User: The surface in question, on a bacterial spermidine acetyltransferase, is mostly helical, bordered by loops and strands. I have a 74-residue minibinder to cover it.

Target: MVTLIDINKDNWEICAELSVSDVQAQFIASNLYSIAEVQFLPSFKLKGISYNNELAGMVMYGIDPDDGNYWIYRFMIDVFFQGKGIGKQAMALVIDDIKANNHQHIPLLIVGYHQDNKLAHYFYQRSGFNFQRVADWGENIAQLQLV

Starting binder: RLLSKADKREVIAKLKKAWEAMKPIIKKYKGKNDAESIEQLREELEEELKKVFSGDQYEDFAKALLNAIVDLVR

Modelled complex:
Amino acid sequence: MVTLIDINKDNWEICAELSVSDVQAQFIASNLYSIAEVQFLPSFKLKGISYNNELAGMVMYGIDPDDGNYWIYRFMIDVFFQGKGIGKQAMALVIDDIKANNHQHIPLLIVGYHQDNKLAHYFYQRSGFNFQRVADWGENIAQLQLV
Amino acid sequence: RLLSKADKREVIAKLKKAWEAMKPIIKKYKGKNDAESIEQLREELEEELKKVFSGDQYEDFAKALLNAIVDLVR
């Protein structure tokens, strides 16, 4: 059973230690970066992805202050939890939460991912995102219609 | 966004170094809720963060991270 949970004093260290494969990693587990980044982004939520009462991943999403669209800034499933359909279920929960709170009728949910990350490309495509462009900073940009 | 994409990569690299140093400190103070232990935790974490962040980087990003970690440990 996949659920979204709050990050709190009981689970944040586990969250910070979650990791992707060496091929998927760039610098750190990125979850610590997200913990700091969300302090500057008041419309964003930072949620743990729970699988059968175990912390299996993390997601960070909200309204981007620069362009006014919804964005997922971070979405990761720990390497030992990958390949179990957890990511697909978690993405559905995130999209449902965004739609339930989208009182402003913001039309788009945006993601960015590294051009070499084929797994992310197929994952977002299968989740209903459509590739749009390569951003100035080099990431693939894809979008999903919320309305 | 707080930082540019290039600045984000630099911050992430510095966080990787700091995280490895901070993990044993966090473990050392886990479950110690008295005011002296919390103050010592903050001081030791701050010392490690200052080794990799300086000037504007510390006052903005690393300080926010320190405060978030101390609140989560409490």
């Amino acid at each position: 059973m996949v659920t979204l949970i709050d990050i709190n004093k009981d689970n944040w260290e586990i969250c910070a230690e979650l990791s992707v494969s060496d091929v998927q990693a760039q610098f750190i587990a990125s979850n610590l970066y997200s913990i700091a980044e969300v302090q500057f982004l008041p419309s964003f939520k930072l949620k743990g992805i729970s699988y059968n009462n175990e912390l299996a991943g993390m997601v960070m999403y909200g309204i981007d202050p620069d362009d006014g669209n919804y964005w997922i800034y971070r979405f990761m499933i720990d390497v030992f939890f990958q390949g179990k359909g957890i990511g697909k279920q978690a993405m559905a929960l995130v999209i449902d939460d965004i739609k339930a709170n989208n009182h402003q009728h913001i039309p788009l949910l945006i993601v960015g991912y590294h051009q070499d990350n084929k797994l992310a490309h197929y994952f977002y495509q299968r989740s209903g995102f459509n590739f749009q462009r390569v951003a100035d900073w080099g990431e693939n940009i894809a979008q999903l219609q919320l309305v | 966004r707080l930082l540019s994409k290039a600045d984000k990569r630099e911050v992430i690299a510095k966080l990787k170094k700091a995280w490895e140093a901070m993990k044993p400190i966090i473990k050392k103070y886990k479950g110690k809720n008295d005011a002296e232990s919390i103050e010592q935790l903050r001081e030791e974490l701050e010392e490690e963060l200052k080794k990799v962040f300086s000037g504007d980087q510390y006052e903005d990003f690393a300080k926010a991270l320190l405060n978030a970690i101390v609140d989560l440990v409490r």

How should I read the effects of mutating the binder?

Expert: Every structure and binding effect here is computed, not measured. Each round is compared with the best design so far, initially your starting binder, which has no reliably predicted position on the target.

User: Is Arg9Leu, in the first helix, better, worse or the same for binding?

Expert: About the same, by prediction. Trading a positive charge for a hydrophobic side chain leaves the binder's placement uncertain, so the starting design stays.

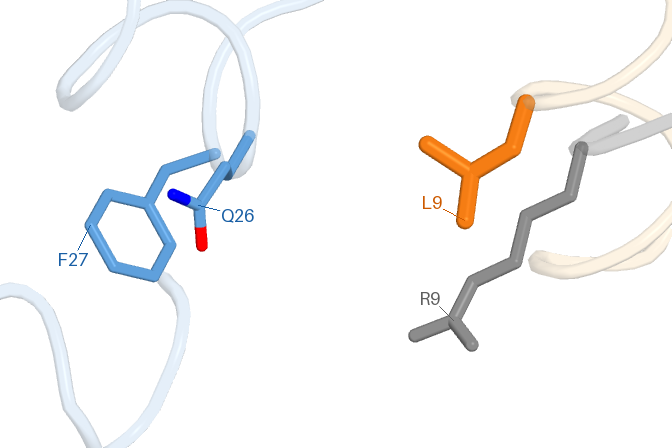
Arg9Leu near target Gln26 and Phe27, with the old side chain gray, the new one orange and target residues blue. In every panel, a dashed line is a polar contact in that particular model; the discussion ignores those that don't recur across predictions.

User: Should Leu15Val, in the same helix, be avoided?

Expert: Not necessarily; it's predicted to be neutral here. Valine is shorter, but neither version docks convincingly, and it isn't adopted.

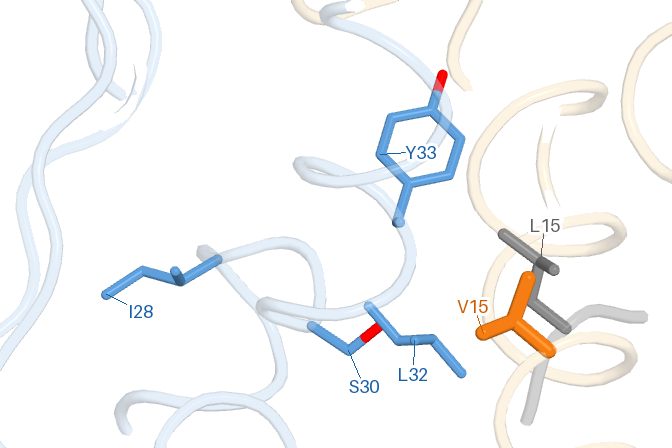
Leu15Val with target Ile28, Ser30, Leu32 and Tyr33.

User: Any binding benefit from Arg74Lys, at the binder's C-terminus?

Expert: No predicted benefit, no harm. The positive charge remains, as does the uncertain placement. The starting design stands.

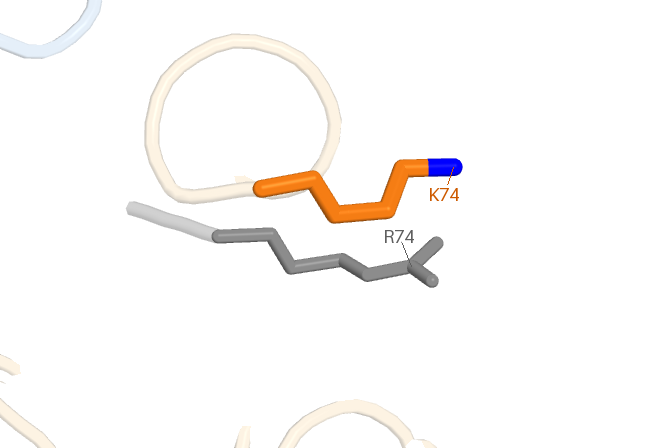
Arg74Lys, with no target residue close enough to draw.

User: My colleague thinks Leu65Ala, in the third helix, binds more poorly. Is that true?

Expert: The prediction agrees, so leucine stays. Alanine removes most of a hydrophobic side chain, but without a dependable pose I can't identify a lost contact.

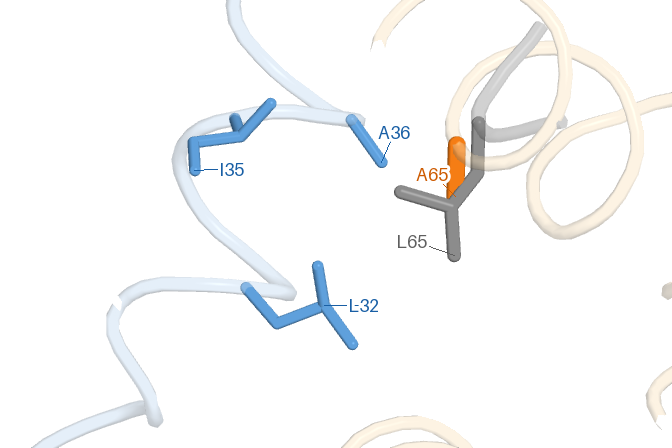
Leu65Ala with target Leu32, Ile35 and Ala36.

User: Is Trp19Met, in the first helix, an improvement?

Expert: No, it's a predicted step backward, and tryptophan stays. A broad, rigid ring becomes a flexible chain, though neither version has trustworthy contacts to explain the loss.

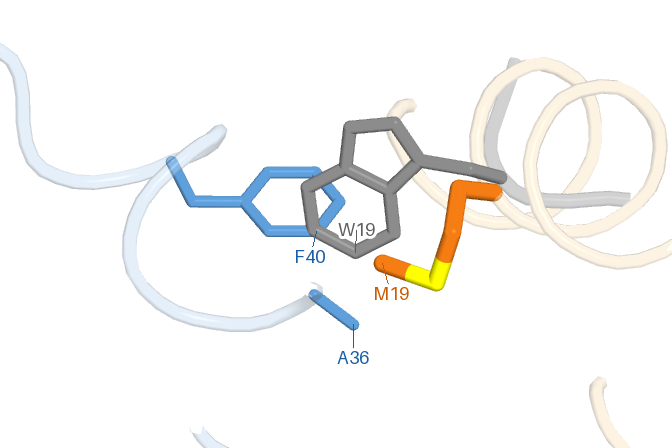
Trp19Met near target Ala36 and Phe40, with the old binder laid onto the new pose.

User: Are Ile12Asp in the first helix and Ala68Val in the third together better, worse or the same?

Expert: Better, by prediction, and the pair gives the new best design so far. A defined pose appears. Asp12 rests against target Ala29 and Ser30, hydrogen-bonding to the serine's side chain and backbone, which isoleucine's side chain cannot do. Val68 meets target Ile35 and Gln39. This round can't divide the credit.

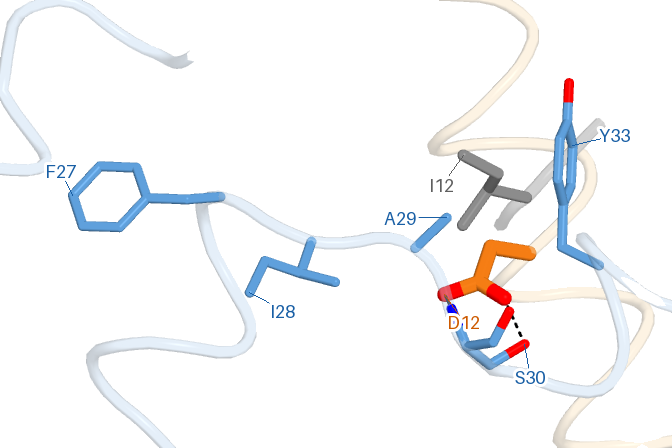
Ile12Asp with target Phe27, Ile28, Ala29, Ser30 and Tyr33.

User: Should Lys23Leu with Phe61Glu be avoided?

Expert: Yes, predicted binding drops, and both are discarded. Lys23, in the first helix, forms a salt bridge with target Glu17, while Phe61, in the third, lies against target Tyr33 and Ala36. With the lysine's charge and the aromatic ring gone, the pose becomes uncertain again. Either mutation could be responsible.

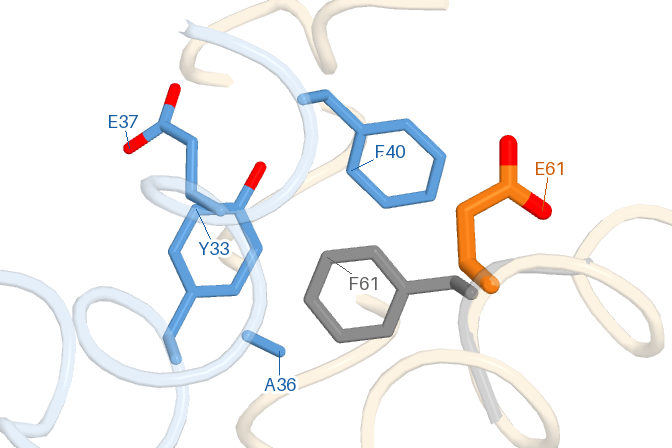
Phe61Glu near target Tyr33, Ala36, Glu37 and Phe40, with the variant laid onto the earlier design's pose.

User: Any benefit from Leu15Val on the current design?

Expert: Yes, a large predicted benefit, so it's carried forward. Valine touches target Leu32 and Tyr33 just as leucine does, and binder Asp12 now reaches Tyr33 too. Perhaps the shorter side chain lets the helix sit closer. A mutation that is neutral without a settled pose can matter once there is one.

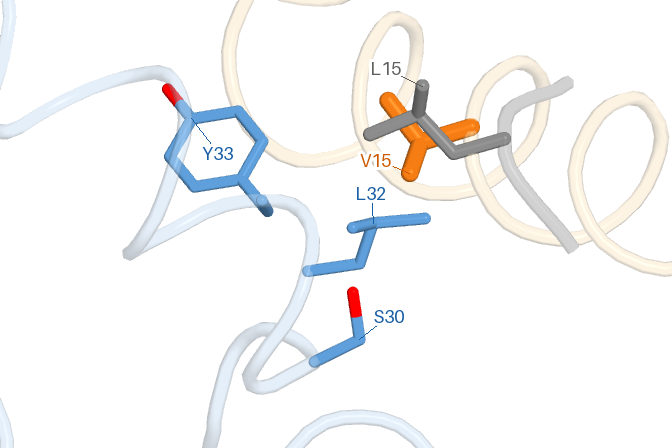
Leu15Val with target Ser30, Leu32 and Tyr33.

User: Is my colleague correct that Leu2Val with Lys23Glu binds more poorly?

Expert: Yes, far more poorly in the prediction, so neither is kept. In the N-terminal loop, Leu2 reaches target Leu41 and Tyr73, whereas valine holds no lasting contact. Glu23 replaces the salt bridge to target Glu17 with two neighboring negative charges. Both plausibly hurt, despite a new salt bridge from binder Arg1 to target Asp64.

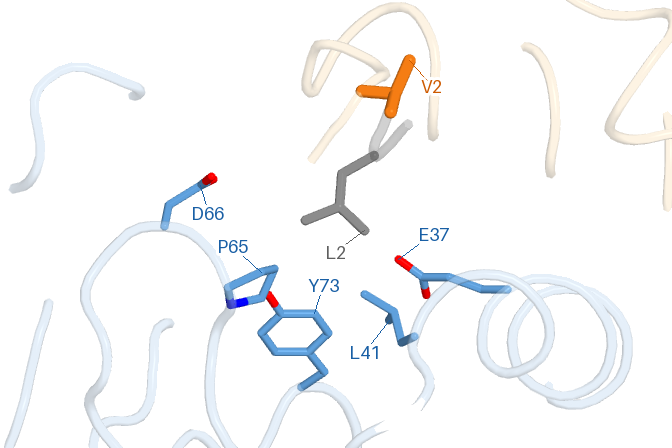
Leu2Val with target Glu37, Leu41, Pro65, Asp66 and Tyr73.

User: Is Asp60Ala, in the third helix, an improvement?

Expert: No, predicted binding is weaker, and aspartate stays. Either residue only grazes target Phe40. Elsewhere, binder Leu2 loses target Leu41 and binder Phe61 loses target Glu37, so the effect may be indirect.

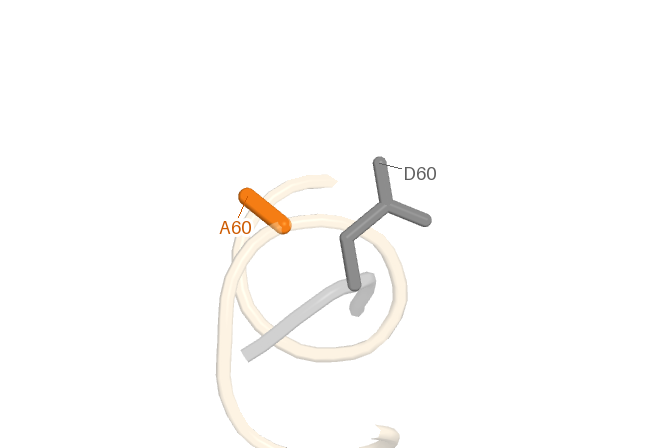
Asp60Ala, with no target residue close enough to draw.

User: Is Phe61Ile better, worse or the same?

Expert: Far worse, by prediction, so phenylalanine stays. Its ring spans target Tyr33, Ala36 and Glu37, while isoleucine reaches only Tyr33. Binder Asp12 also loses Tyr33, and binder Leu2 shifts from target Leu41 to Glu37. Being hydrophobic seems insufficient here without the ring's breadth.

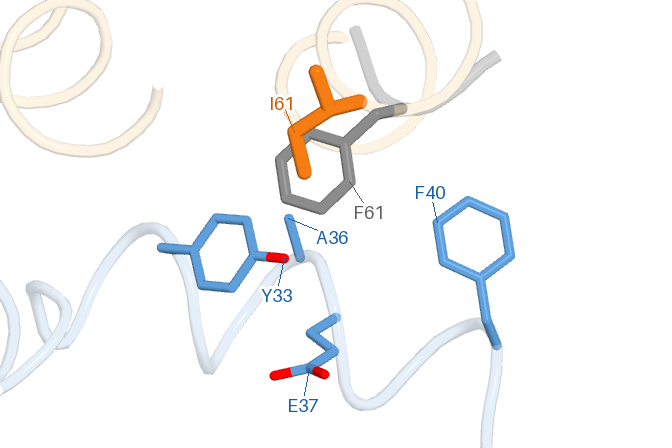
Phe61Ile with target Tyr33, Ala36, Glu37 and Phe40.

User: Should the reversion Asp12Ile be avoided?

Expert: Yes, predicted binding falls sharply, and aspartate stays. Isoleucine still touches target Ala29 but gives up Tyr33 and the hydrogen bonds to Ser30. Binder Lys8 and Lys16 also lose their packing on Tyr33 and Ser30, respectively. With Val68 unchanged, this shows that Asp12 matters in itself, probably as a polar anchor on the target's loop.

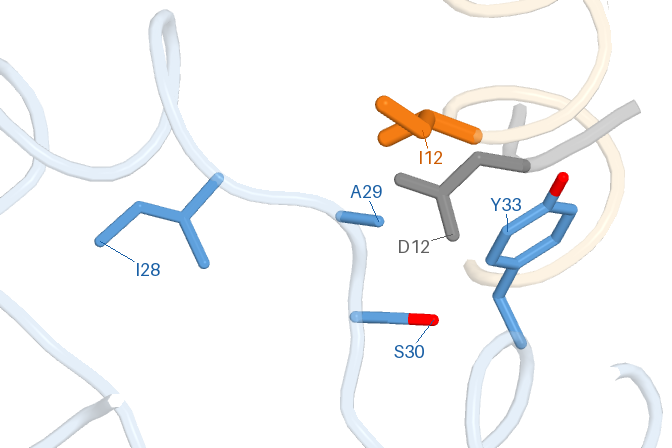
Asp12Ile with target Ile28, Ala29, Ser30 and Tyr33.

User: Any benefit from Lys8Glu, in the first helix?

Expert: Yes, a large predicted one, making this the best design so far. Lysine touches target Tyr33 but sits near the similarly positive target Arg74. Glutamate forms a salt bridge with that arginine, keeps Tyr33 and adds Ala29. Turning repulsion into attraction apparently outweighs having the negative target Glu37 nearby. Binder Leu2 also moves from target Leu41 to Glu37 and Phe40.

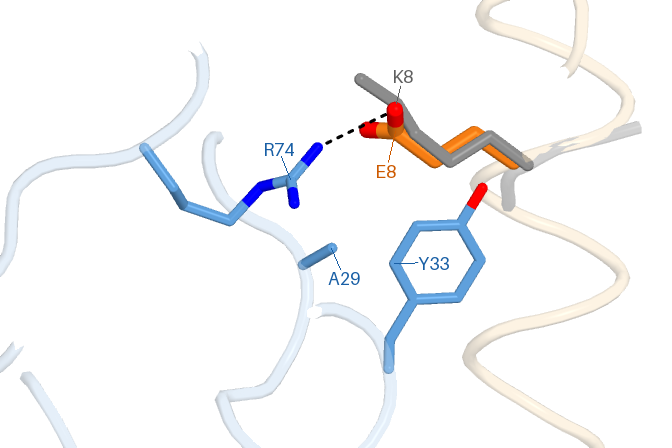
Lys8Glu with target Ala29, Tyr33 and Arg74.

User: My colleague expects Leu3Phe with Asp60Ala to bind more poorly. What's your opinion?

Expert: Predicted binding is comparable, and the pair isn't adopted. In the N-terminal loop, either residue at position 3 leans on target Tyr33. Ala60 still only brushes target Phe40, and binder Phe61 again loses target Glu37. The earlier cost of Asp60Ala may be offset or may depend on the surrounding sequence; the contacts don't say which.

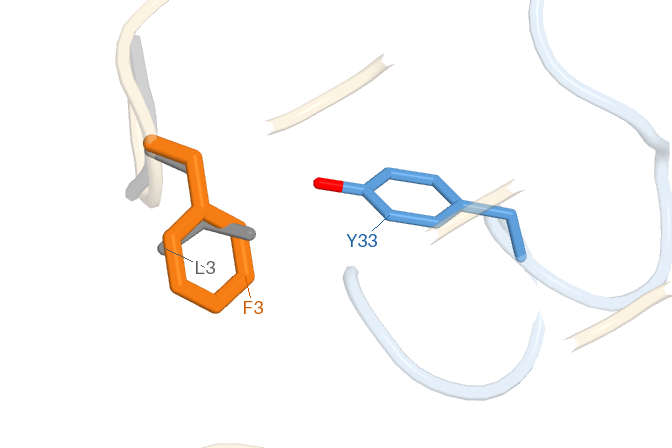
Leu3Phe with target Tyr33.

User: Is Leu65Tyr an improvement?

Expert: No, it's a large predicted step backward, so leucine stays. Tyrosine keeps leucine's contacts with target Leu32 and Ala36 and adds hydrogen bonds to the backbone of Leu32 and Tyr33, while binder Phe61 gains target Phe40. However, binder Lys5, Val15 and Trp19 lose their packing on target Trp137, Tyr33 and Glu17, respectively. The bulkier ring may pry the first helix away. Since alanine also fares worse, this position seems to need a medium size.

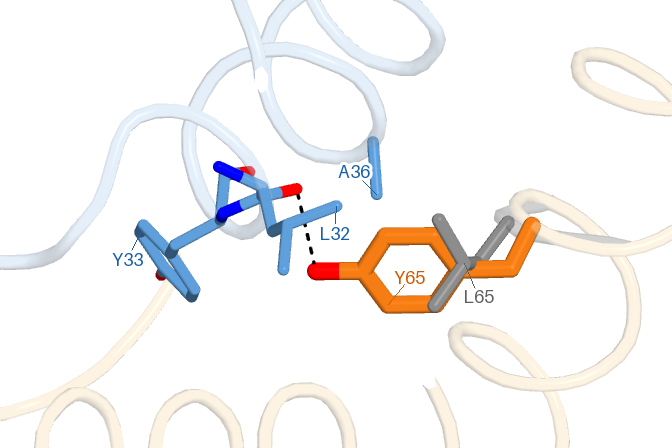
Leu65Tyr with target Leu32, Tyr33 and Ala36.

User: Is Phe61Glu with Ile69Leu better, worse or the same?

Expert: Far worse in the prediction, and both are dropped. Glu61 keeps none of the ring's contacts, while Leu69, in the third helix, touches target Trp12 as isoleucine does. Binder Leu3, Val68 and Leu72 lose target Tyr33, Ile35 and Asn8, respectively. Given Phe61Ile, I suspect the missing ring, although Ile69Leu may contribute.

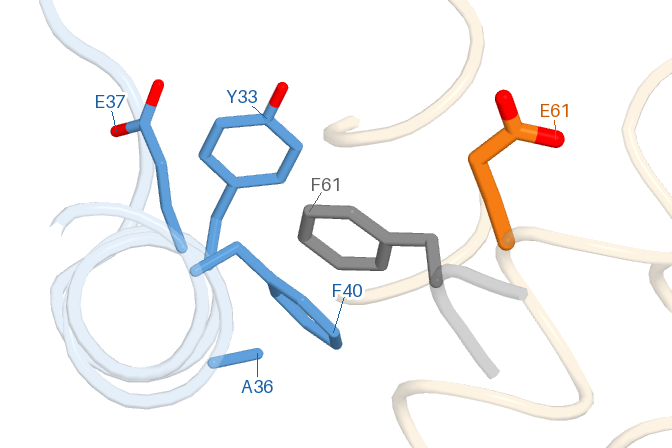
Phe61Glu with target Tyr33, Ala36, Glu37 and Phe40.

User: Should Leu3Phe with Ile69Val be avoided?

Expert: Not necessarily; the pair is predicted to be neutral and isn't carried forward. Phe3 retains target Tyr33 and Val69 retains target Trp12, suggesting that both sites tolerate some variation in hydrophobic size.

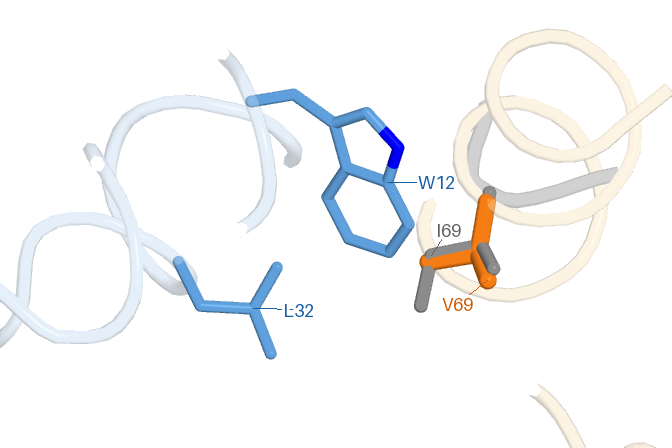
Ile69Val with target Trp12 and Leu32.

User: Any benefit from Val11Ala, in the first helix?

Expert: No benefit and no harm are predicted, so valine stays. Alanine still touches target Tyr33, although binder Leu3 loses it. Valine's extra bulk seems dispensable.

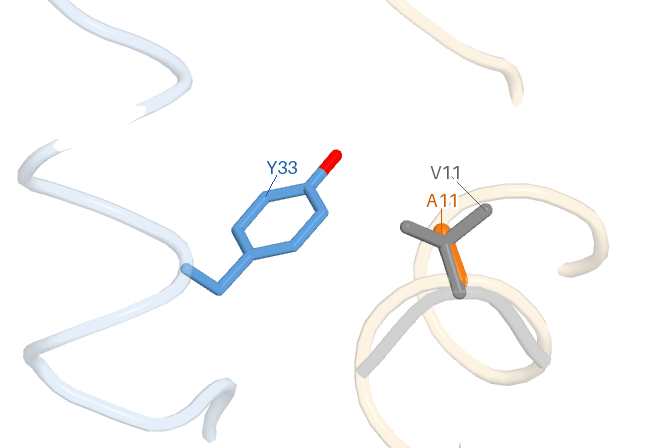
Val11Ala with target Tyr33.

User: Does Val11Ala with Glu47Ala bind more poorly, as my colleague thinks?

Expert: No, predicted binding is comparable, and the best design so far stands. Ala11 again keeps target Tyr33. Position 47, in the second helix, has no persistent target contact with either side chain, which probably explains why its charge matters little.

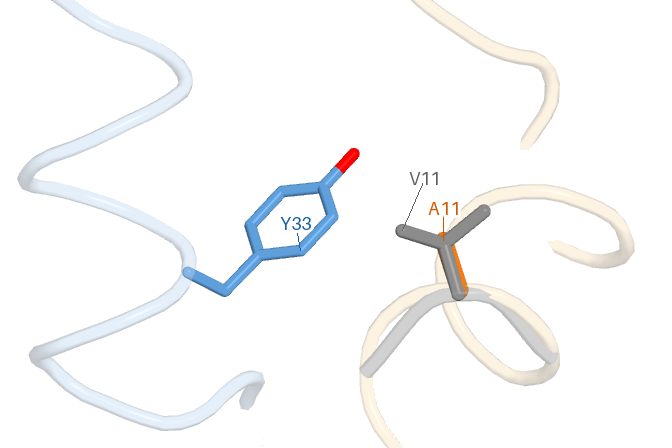
Val11Ala with target Tyr33.

User: Which design comes out best overall?

Expert: The one carrying Lys8Glu, Ile12Asp, Leu15Val and Ala68Val. It is predicted to bind far better than the start, with a confidently modelled interface.

Final binder: RLLSKADEREVDAKVKKAWEAMKPIIKKYKGKNDAESIEQLREELEEELKKVFSGDQYEDFAKALLNVIVDLVR

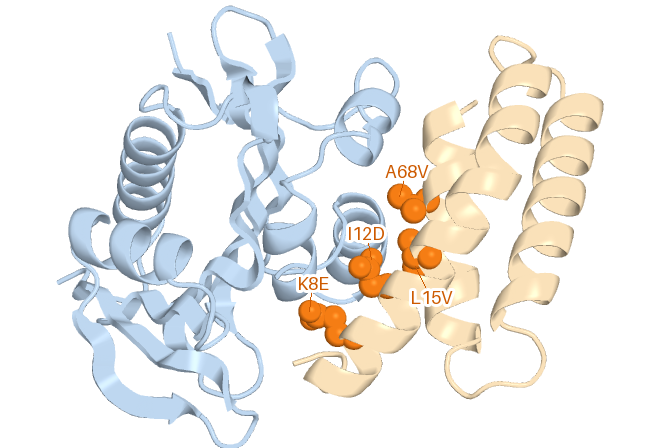
The whole final complex, with the target pale blue, the binder pale orange and side chains that differ from the start as orange spheres.

User: What does this target want from a binder?

Expert: The predictions favor hydrophobic packing from the first and third helices around target Leu32, Tyr33 and Ala36. That means a compact valine at binder position 15, a broad phenylalanine at 61 and a medium-sized leucine at 65. Val68 extends this patch to target Ile35 and Gln39, though it is never tested alone. Binder Trp19 and Ile69 help cover target Trp12, with the tryptophan also hydrogen-bonding to target Glu17.

Beside that patch, they favor matched polar partners: binder Asp12 for target Ser30 and binder Glu8 for target Arg74. Binder Lys23 pairs with target Glu17 and looks worth keeping, as does Leu2, though both change only alongside other mutations. Binder positions 3, 11 and 47 appear more forgiving.

The predictions argue against lysine at binder position 8, isoleucine at 12, methionine at 19, losing the ring at 61, and either alanine or tyrosine at 65, where even added hydrogen bonds don't make up for packing lost elsewhere.